The starting design was a 123-residue nanobody (VHH) modeled against small nuclear ribonucleoprotein G from Boreoeutheria.

Target sequence: MSKAHPLELKNFMDKKLSLKLNGGRHVQGILRGFDPFMNLVIDECVEMATSGQQNNIGMVEIRGNSIIMSEALE

Starting design: EVQLLESGGGEVQPGGSLRLSCAASGFTLSDYRMSWYRQAPGKQREWVSTIRDDGSTLYAESVKGRFTISRDNAKNTLYLQMSSLRAEDTAVYYCARANERGSINDLVRHAVWGQGTLVTVKP

Modelled complex:
């Protein structure tokens, strides 16, 4: 798995991504926007809690500095 | 009561310019991350731009260099200056406020929305 660059992100607009964030957080959602610094806007965002609970948190902005790994899920 | 009211939309020819406004009430606009989104007919809502409480700005790749987000804290109003408009910029534009104050969180929800203003770029 690799961290996506901004140019690669154009190909994943409106596609579902899986993101690993700092602090062991995992989220999935649909890419609705990005900038050159890898700040992302994700809709239908679901956070995967360590308890196994999945919480839909809607439209979110995710700081690029917090992203450890990204993967397209189609 | 927290409210966002967009205005300034209209019809414009390709290459033209418009300035959108978002009047905020019930909160101090500069305490929050504020954003513009847009939704074209039959399409999904797309992020356009964000201004953070510290004044830093972010732009979607699709609008970088053409759109400028700004605010007037004395008027409690958010702006989007749009230039070099293209047919694909046709959409209802929404302003949005982050759910929480500040900009230090790694994951920020946007949960307060305006009703939108229509921008139509003629073919």
């Amino acid at each position: 798995m690799s961290k996506a660059h901004p140019l690669e992100l154009k190909n994943f607009m409106d596609k579902k991504l899986s993101l690993k964030l700092n602090g062991g957080r995992h989220v999935q959602g649909i890419l609705r926007g990005f900038d050159p610094f890898m700040n992302l806007v994700i809709d239908e965002c679901v956070e995967m809690a360590t308890s196994g609970q999945q919480n839909n948190i809607g439209m979110v902005e995710i700081r690029g500095n917090s992203i450890i790994m990204s993967e397209a899920l189609e | 009561e927290v409210q966002l009211l967009e205005s300034g939309g209209g019809e414009v020819q390709p290459g033209g310019s418009l300035r959108l406004s978002c009047a905020a009430s019930g909160f101090t606009l500069s305490d929050y991350r504020m954003s513009w989104y847009r939704q074209a007919p039959g399409k999904q809502r797309e992020w356009v731009s964000t201004i953070r409480d510290d004044g830093s700005t972010l732009y979607a790749e699709s609008v970088k260099g053409r759109f400028t987000i700004s605010r007037d804290n004395a008027k409690n109003t958010l702006y989007l200056q749009m230039s070099s408009l293209r047919a694909e910029d046709t959409a209802v534009y929404y302003c949005a406020r982050a759910n929480e104050r500040g900009s230090i969180n790694d994951l920020v929800r946007h949960a307060v929305w305006g009703q939108g203003t229509l921008v139509t770029v003629k073919p």

All structures and binding outcomes here were computed, not measured. Residues are numbered sequentially along each chain, not by an antibody scheme.

The binder's CDR3 ran alongside a target strand, with Asp106, Val108 and His110 making backbone hydrogen bonds to target Arg63, Glu61 and Met59, respectively. Binder Leu107 and Arg109 rested against target Ile57 and Val60, while binder Arg33 and Arg52 formed salt bridges with target Glu61. In the framework, Tyr37 and Trp113 covered target Met59, and Gln44, Trp47 and the binder's own Glu61 lay along target Arg32 to Asp35.

## Candidate 1: N105G and V108Y

With N105G and V108Y made in CDR3, binding was predicted to be comparable to that of the starting design. Tyr108 kept valine's backbone bond to target Glu61 and also leaned on target Arg63, to which binder Gly105 and Ser103 now hydrogen-bonded. However, the framework lost hydrogen bonds to target Arg32 and Phe34, so gains and losses may have canceled. The starting design remained the incumbent, the best design so far.

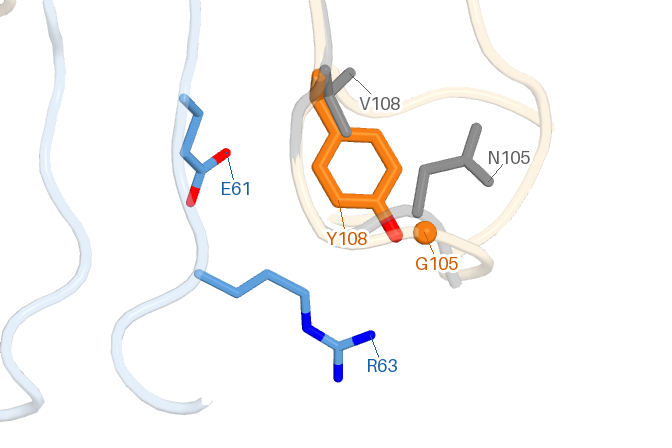
V108Y and N105G beside target Glu61 and Arg63, with old side chains in gray, new ones in orange and target residues in blue. Dashes in these pictures mark polar contacts in a single prediction; only those that persist from model to model count as bonds in the text.

## Candidate 2: R52Y

When R52Y was modeled in CDR2, the complex was destabilized. Arg52 had paired with target Glu61, although it also sat near the like charge of target Arg63. The variant could not be placed reliably, so loss of that pairing to a neutral ring is only a possible explanation.

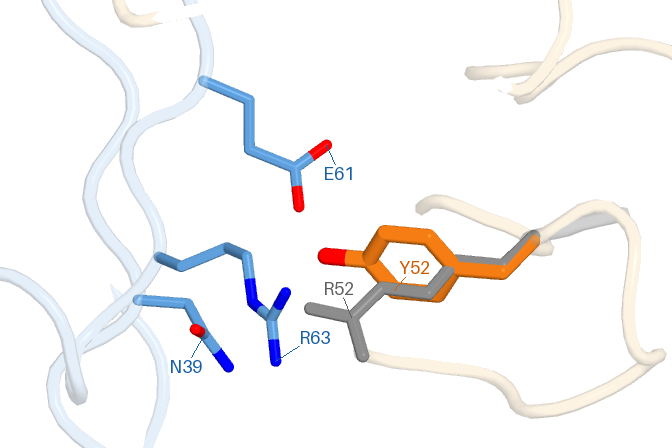
R52Y laid onto the earlier design's pose, with target Asn39, Glu61 and Arg63.

## Candidate 3: L107Y and V108S

Between the incumbent and the variant with L107Y and V108S, the better predicted binder was the incumbent. No dependable arrangement emerged for the variant. Tyrosine may have been too large or polar for leucine's place against target Ile57 and Val60, or serine may have supported the backbone pairing with target Glu61 less well than valine.

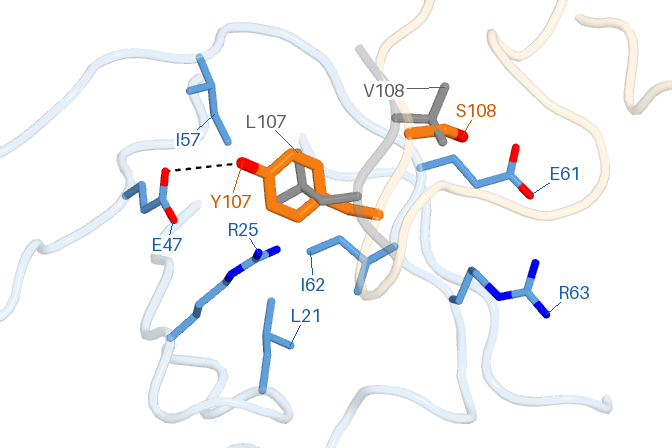
L107Y and V108S among target residues including Ile57, Glu61, Ile62 and Arg63.

## Candidate 4: Y59F

The model suggested that Y59F left affinity about where it was. Tyr59 in CDR2 had only grazed target Phe34, Asp35 and Pro36, and phenylalanine still brushed the first two. The hydroxyl apparently contributed little, and the replacement was not kept.

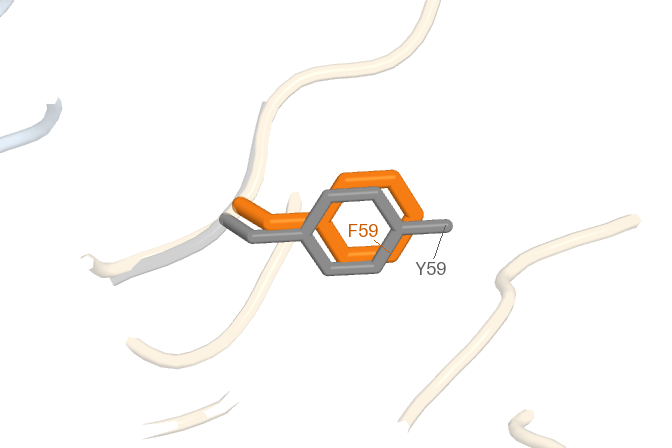
Y59F, with no target residue near enough to be drawn.

## Candidate 5: L107I and H110M

Together, L107I and H110M were predicted to make the nanobody bind far better, and this candidate became the incumbent. Where Leu107 had met target Ile57 and Val60, Ile107 reached Leu21, Arg25, Val60 and Ile62, suggesting that its branching suited this largely nonpolar patch. Met110 kept histidine's backbone bond to target Met59 and also lay against target Glu61.

That glutamate lost its salt bridge to binder Arg52 but gained hydrogen bonds from binder Ser35, Tyr37 and Thr50, whose hydroxyls are good partners for an enclosed carboxylate. Arg52 also no longer sat close to target Arg63. Since the replacements came together, neither could take sole credit.

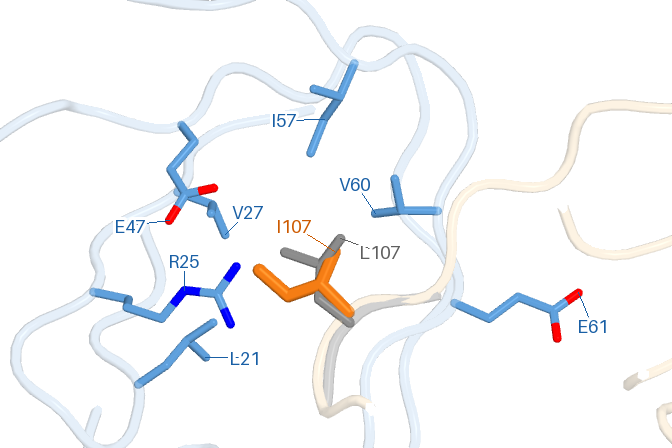
L107I among target residues including Leu21, Arg25, Ile57 and Val60.

## Candidate 6: S35H and R109I

With S35H and R109I in place, binding was expected to be far poorer than the new incumbent's. Ser35 in CDR1 had hydrogen-bonded to target Glu61, whereas Arg109 in CDR3 only skimmed target Ile57, Met59 and Val60. Histidine may have crowded the glutamate, but the variant's placement was uncertain and neither replacement was tested alone.

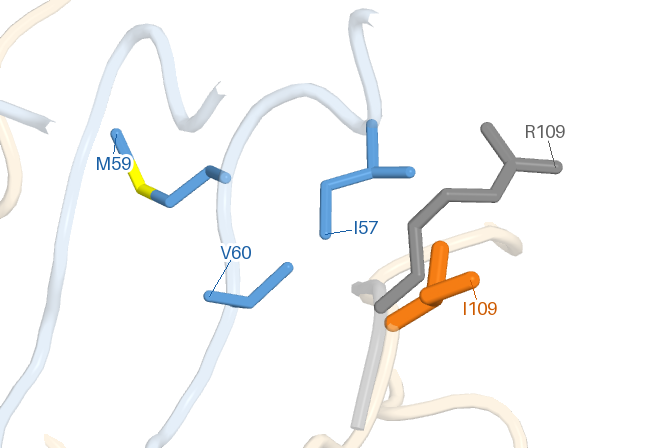
R109I beside target Ile57, Met59 and Val60.

## Candidate 7: I107L and M110F

When I107L and M110F were modeled, the complex was greatly destabilized. Leu107 returned to target Ile57 and gave up Leu21 and Arg25. Phe110 held the backbone bond to target Met59 but lacked methionine's contact with target Glu61. The glutamate also lost its hydrogen bonds from binder Ser35 and Tyr37, and a restored salt bridge from binder Arg52 apparently did not compensate.

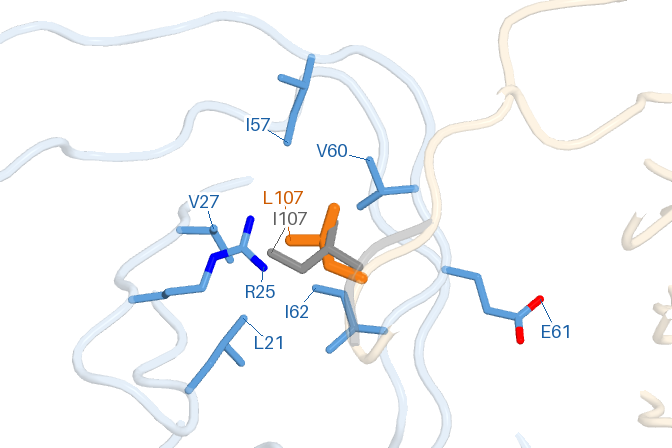
I107L among target residues including Leu21, Arg25, Ile57 and Ile62.

## Candidate 8: I107L and M110L

Of the incumbent and the variant carrying I107L and M110L, the incumbent was the better computed binder. Leu107 again traded target Leu21 and Arg25 for Ile57. Leu110, however, touched both target Met59 and Glu61, and the hydrogen bonds around that glutamate survived. This may explain why the setback was smaller than with phenylalanine at position 110.

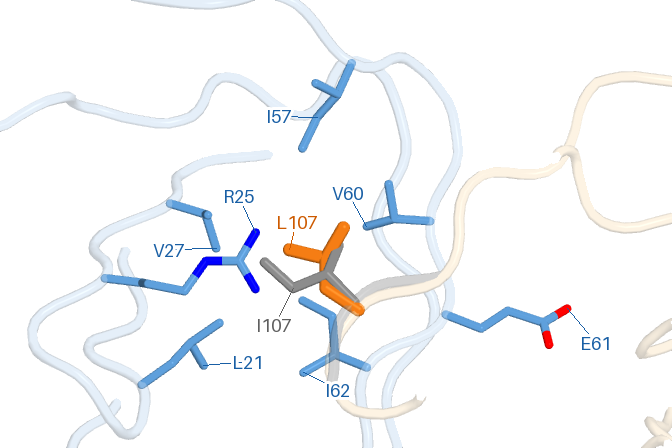
I107L with nearby target residues including Leu21, Arg25, Val60 and Glu61.

## Candidate 9: N105L

The model indicated that N105L left affinity essentially unchanged. Asparagine and leucine alike made only glancing contact with target Arg63, so the nonpolar side chain probably found little to bury at this CDR3 position. The incumbent stayed.

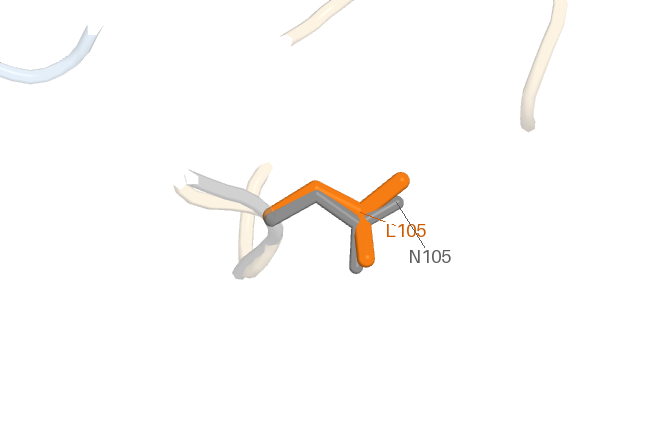
N105L, with no target residue within drawing range.

## Candidate 10: L58R and M110R

L58R with M110R was predicted to make the nanobody bind far worse. Leu58 in CDR2 had rested on target Asn39, and Met110 on target Glu61. The variant had no trustworthy binding geometry, but long, charged side chains were plausibly hard to fit where nonpolar ones had been. Either replacement could have been responsible.

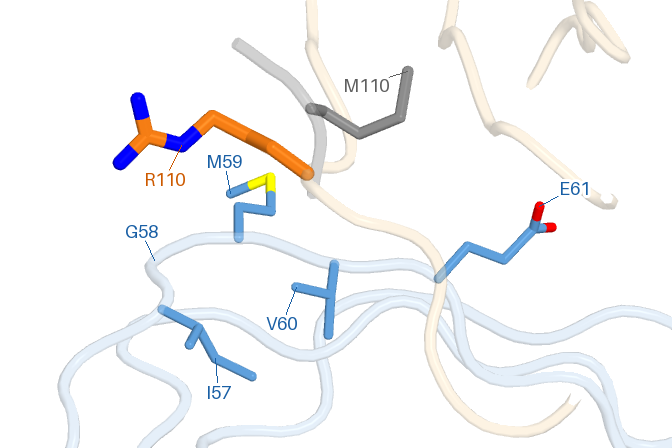
M110R alongside the target stretch from Ile57 to Glu61.

## Candidate 11: D31S

With D31S made in CDR1, binding was expected to be comparable. Neither aspartate nor serine had a lasting contact with the target, consistent with a charge that mattered little here. The replacement was not carried forward.

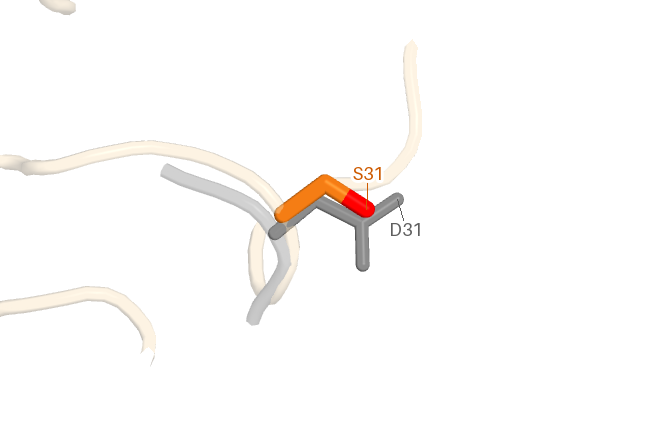
D31S, with no target residue close enough to show.

## Candidate 12: L58I

When L58I was modeled, the complex was strongly destabilized. The side chain's contact moved from target Asn39 to Asp35. Binder Ser35 and Tyr37 lost their hydrogen bonds to target Glu61, Tyr37 came off target Val41, and binder Arg33 approached the like charge of target Arg63. Moving the branch point closer to the backbone seems to have disturbed the interface well beyond this CDR2 position.

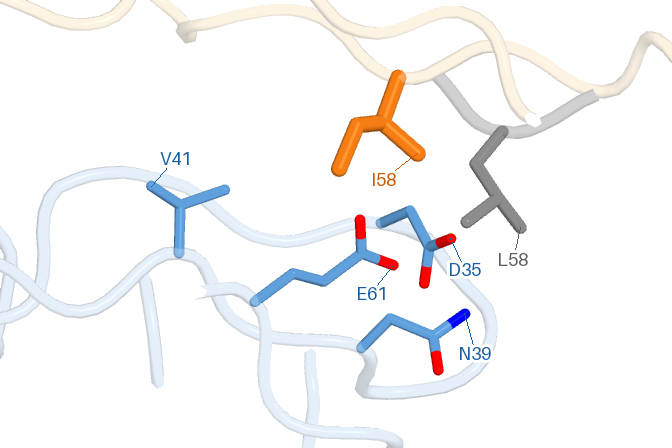
L58I with target Asp35, Asn39, Val41 and Glu61.

## Candidate 13: N105F

Between the incumbent and the N105F variant, neither was predicted to be the clearly better binder, so the incumbent stood. Like asparagine and leucine, phenylalanine scarcely reached target Arg63, and its ring found no new partner.

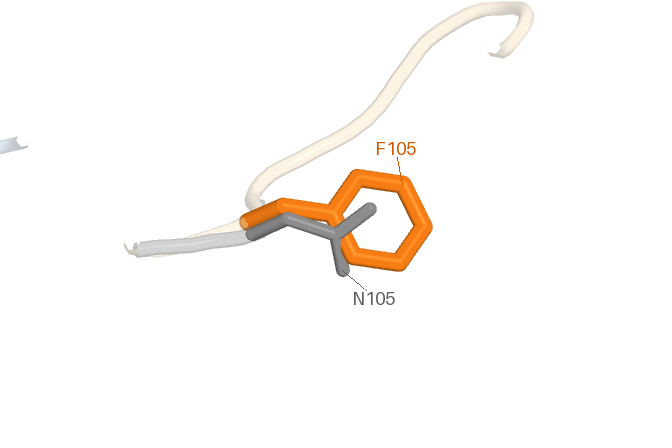
N105F, with no target residue near enough to appear.

## Candidate 14: M110R

The model suggested that M110R alone left affinity far lower than before. Met110 had bonded to the backbone of target Met59 and lain against target Glu61, while the arginine variant could not be positioned with confidence. Despite the nearby negative charge, arginine may have been too bulky or too costly to strip of water. This replacement could account for candidate 10, leaving the effect of L58R unknown.

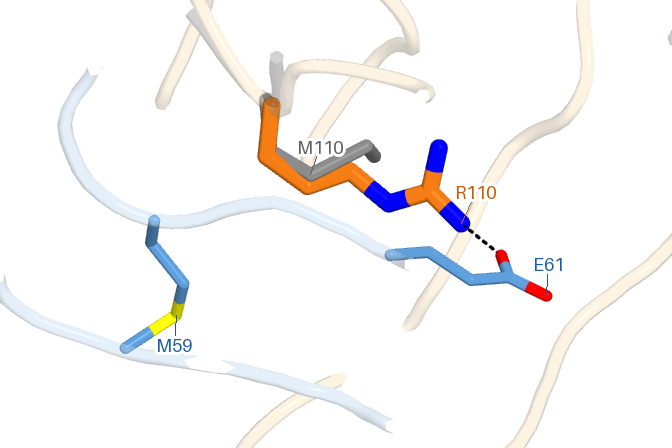
M110R beside target Met59 and Glu61.

## Candidate 15: D53S

D53S was predicted to make the nanobody bind better, and this candidate became the incumbent. Neither Asp53 nor Ser53 in CDR2 touched the target consistently, so the contacts did not explain the gain. An indirect effect on loop shape or charge is possible.

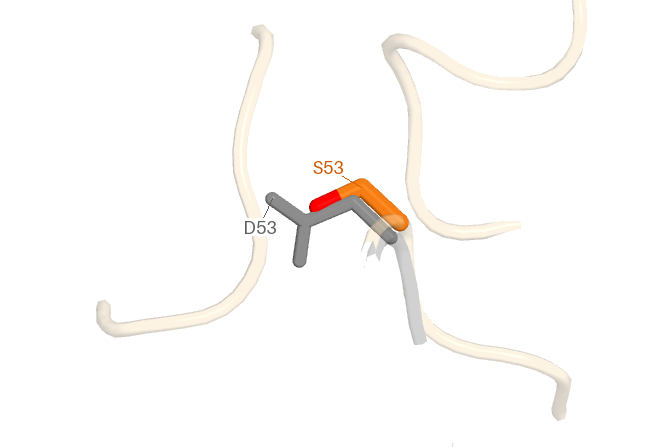
D53S, with no target residue close enough to be drawn.

## Candidate 16: R52Y and N105I

With R52Y and N105I added to the new incumbent, binding was expected to be poorer. Tyr52 lost arginine's light touch on target Asn39, while Ile105, like asparagine, only brushed target Arg63. Binder Arg33 and Ile107 no longer nestled against target Glu61 and Leu21, respectively, and binder Glu61 lost its backbone bond to target Phe34. Earlier single replacements at both positions pointed to R52Y as the likelier cause. Arg52 had no salt bridge to lose by then, so tyrosine may simply have fitted poorly.

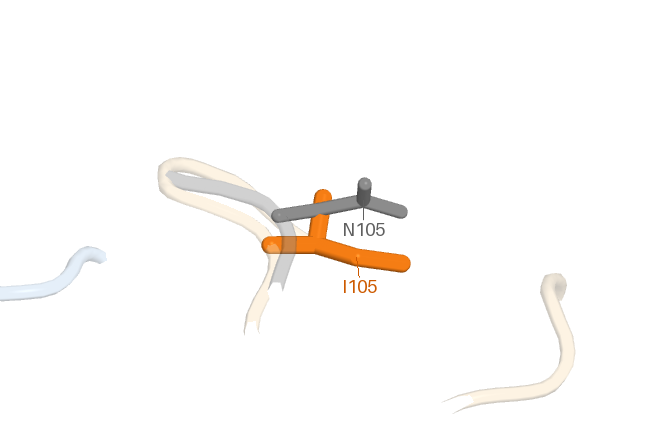
N105I, with no target residue near enough to show.

## The final design and what the target wants

The best design overall was candidate 15, which carried D53S, L107I and H110M. It was predicted to bind far better than the start, with moderate confidence in the modeled interface.

Final design: EVQLLESGGGEVQPGGSLRLSCAASGFTLSDYRMSWYRQAPGKQREWVSTIRSDGSTLYAESVKGRFTISRDNAKNTLYLQMSSLRAEDTAVYYCARANERGSINDIVRMAVWGQGTLVTVKP

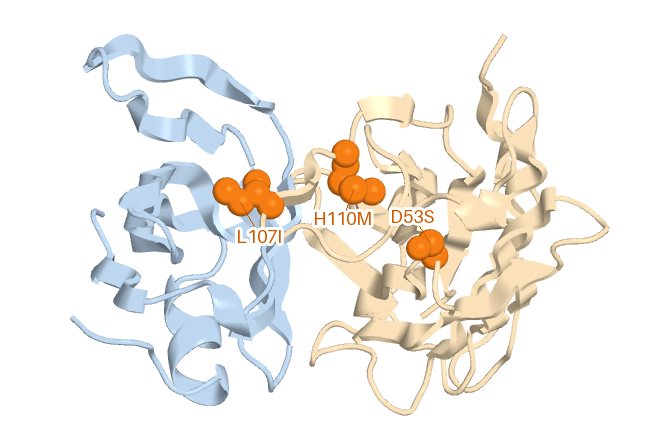
The whole final complex, with the target in pale blue, the binder in pale orange and the side chains from D53S, L107I and H110M as orange spheres.

The predictions favored a binder that paired its backbone at positions 106, 108 and 110 with target Arg63, Glu61 and Met59, while aromatic Tyr37, Trp47 and Trp113 covered the surface around target Phe34, Val41 and Met59. The preferred CDR3 combination was branched Ile107, against target Leu21, Arg25 and Val60, with flexible, uncharged Met110. Target Glu61 was best served by a salt bridge from binder Arg33 and hydroxyls from Ser35, Tyr37 and Thr50. In CDR2, the predictions favored Arg52, Ser53 and Leu58, and they were indifferent to the single replacements tried at binder positions 31, 59 and 105.

They argued against arginine at binder position 110, isoleucine at 58 and tyrosine at 52. On the weaker evidence of paired replacements, they also disfavored S35H with R109I, L107Y with V108S, and leucine at 107 combined with phenylalanine or leucine at 110.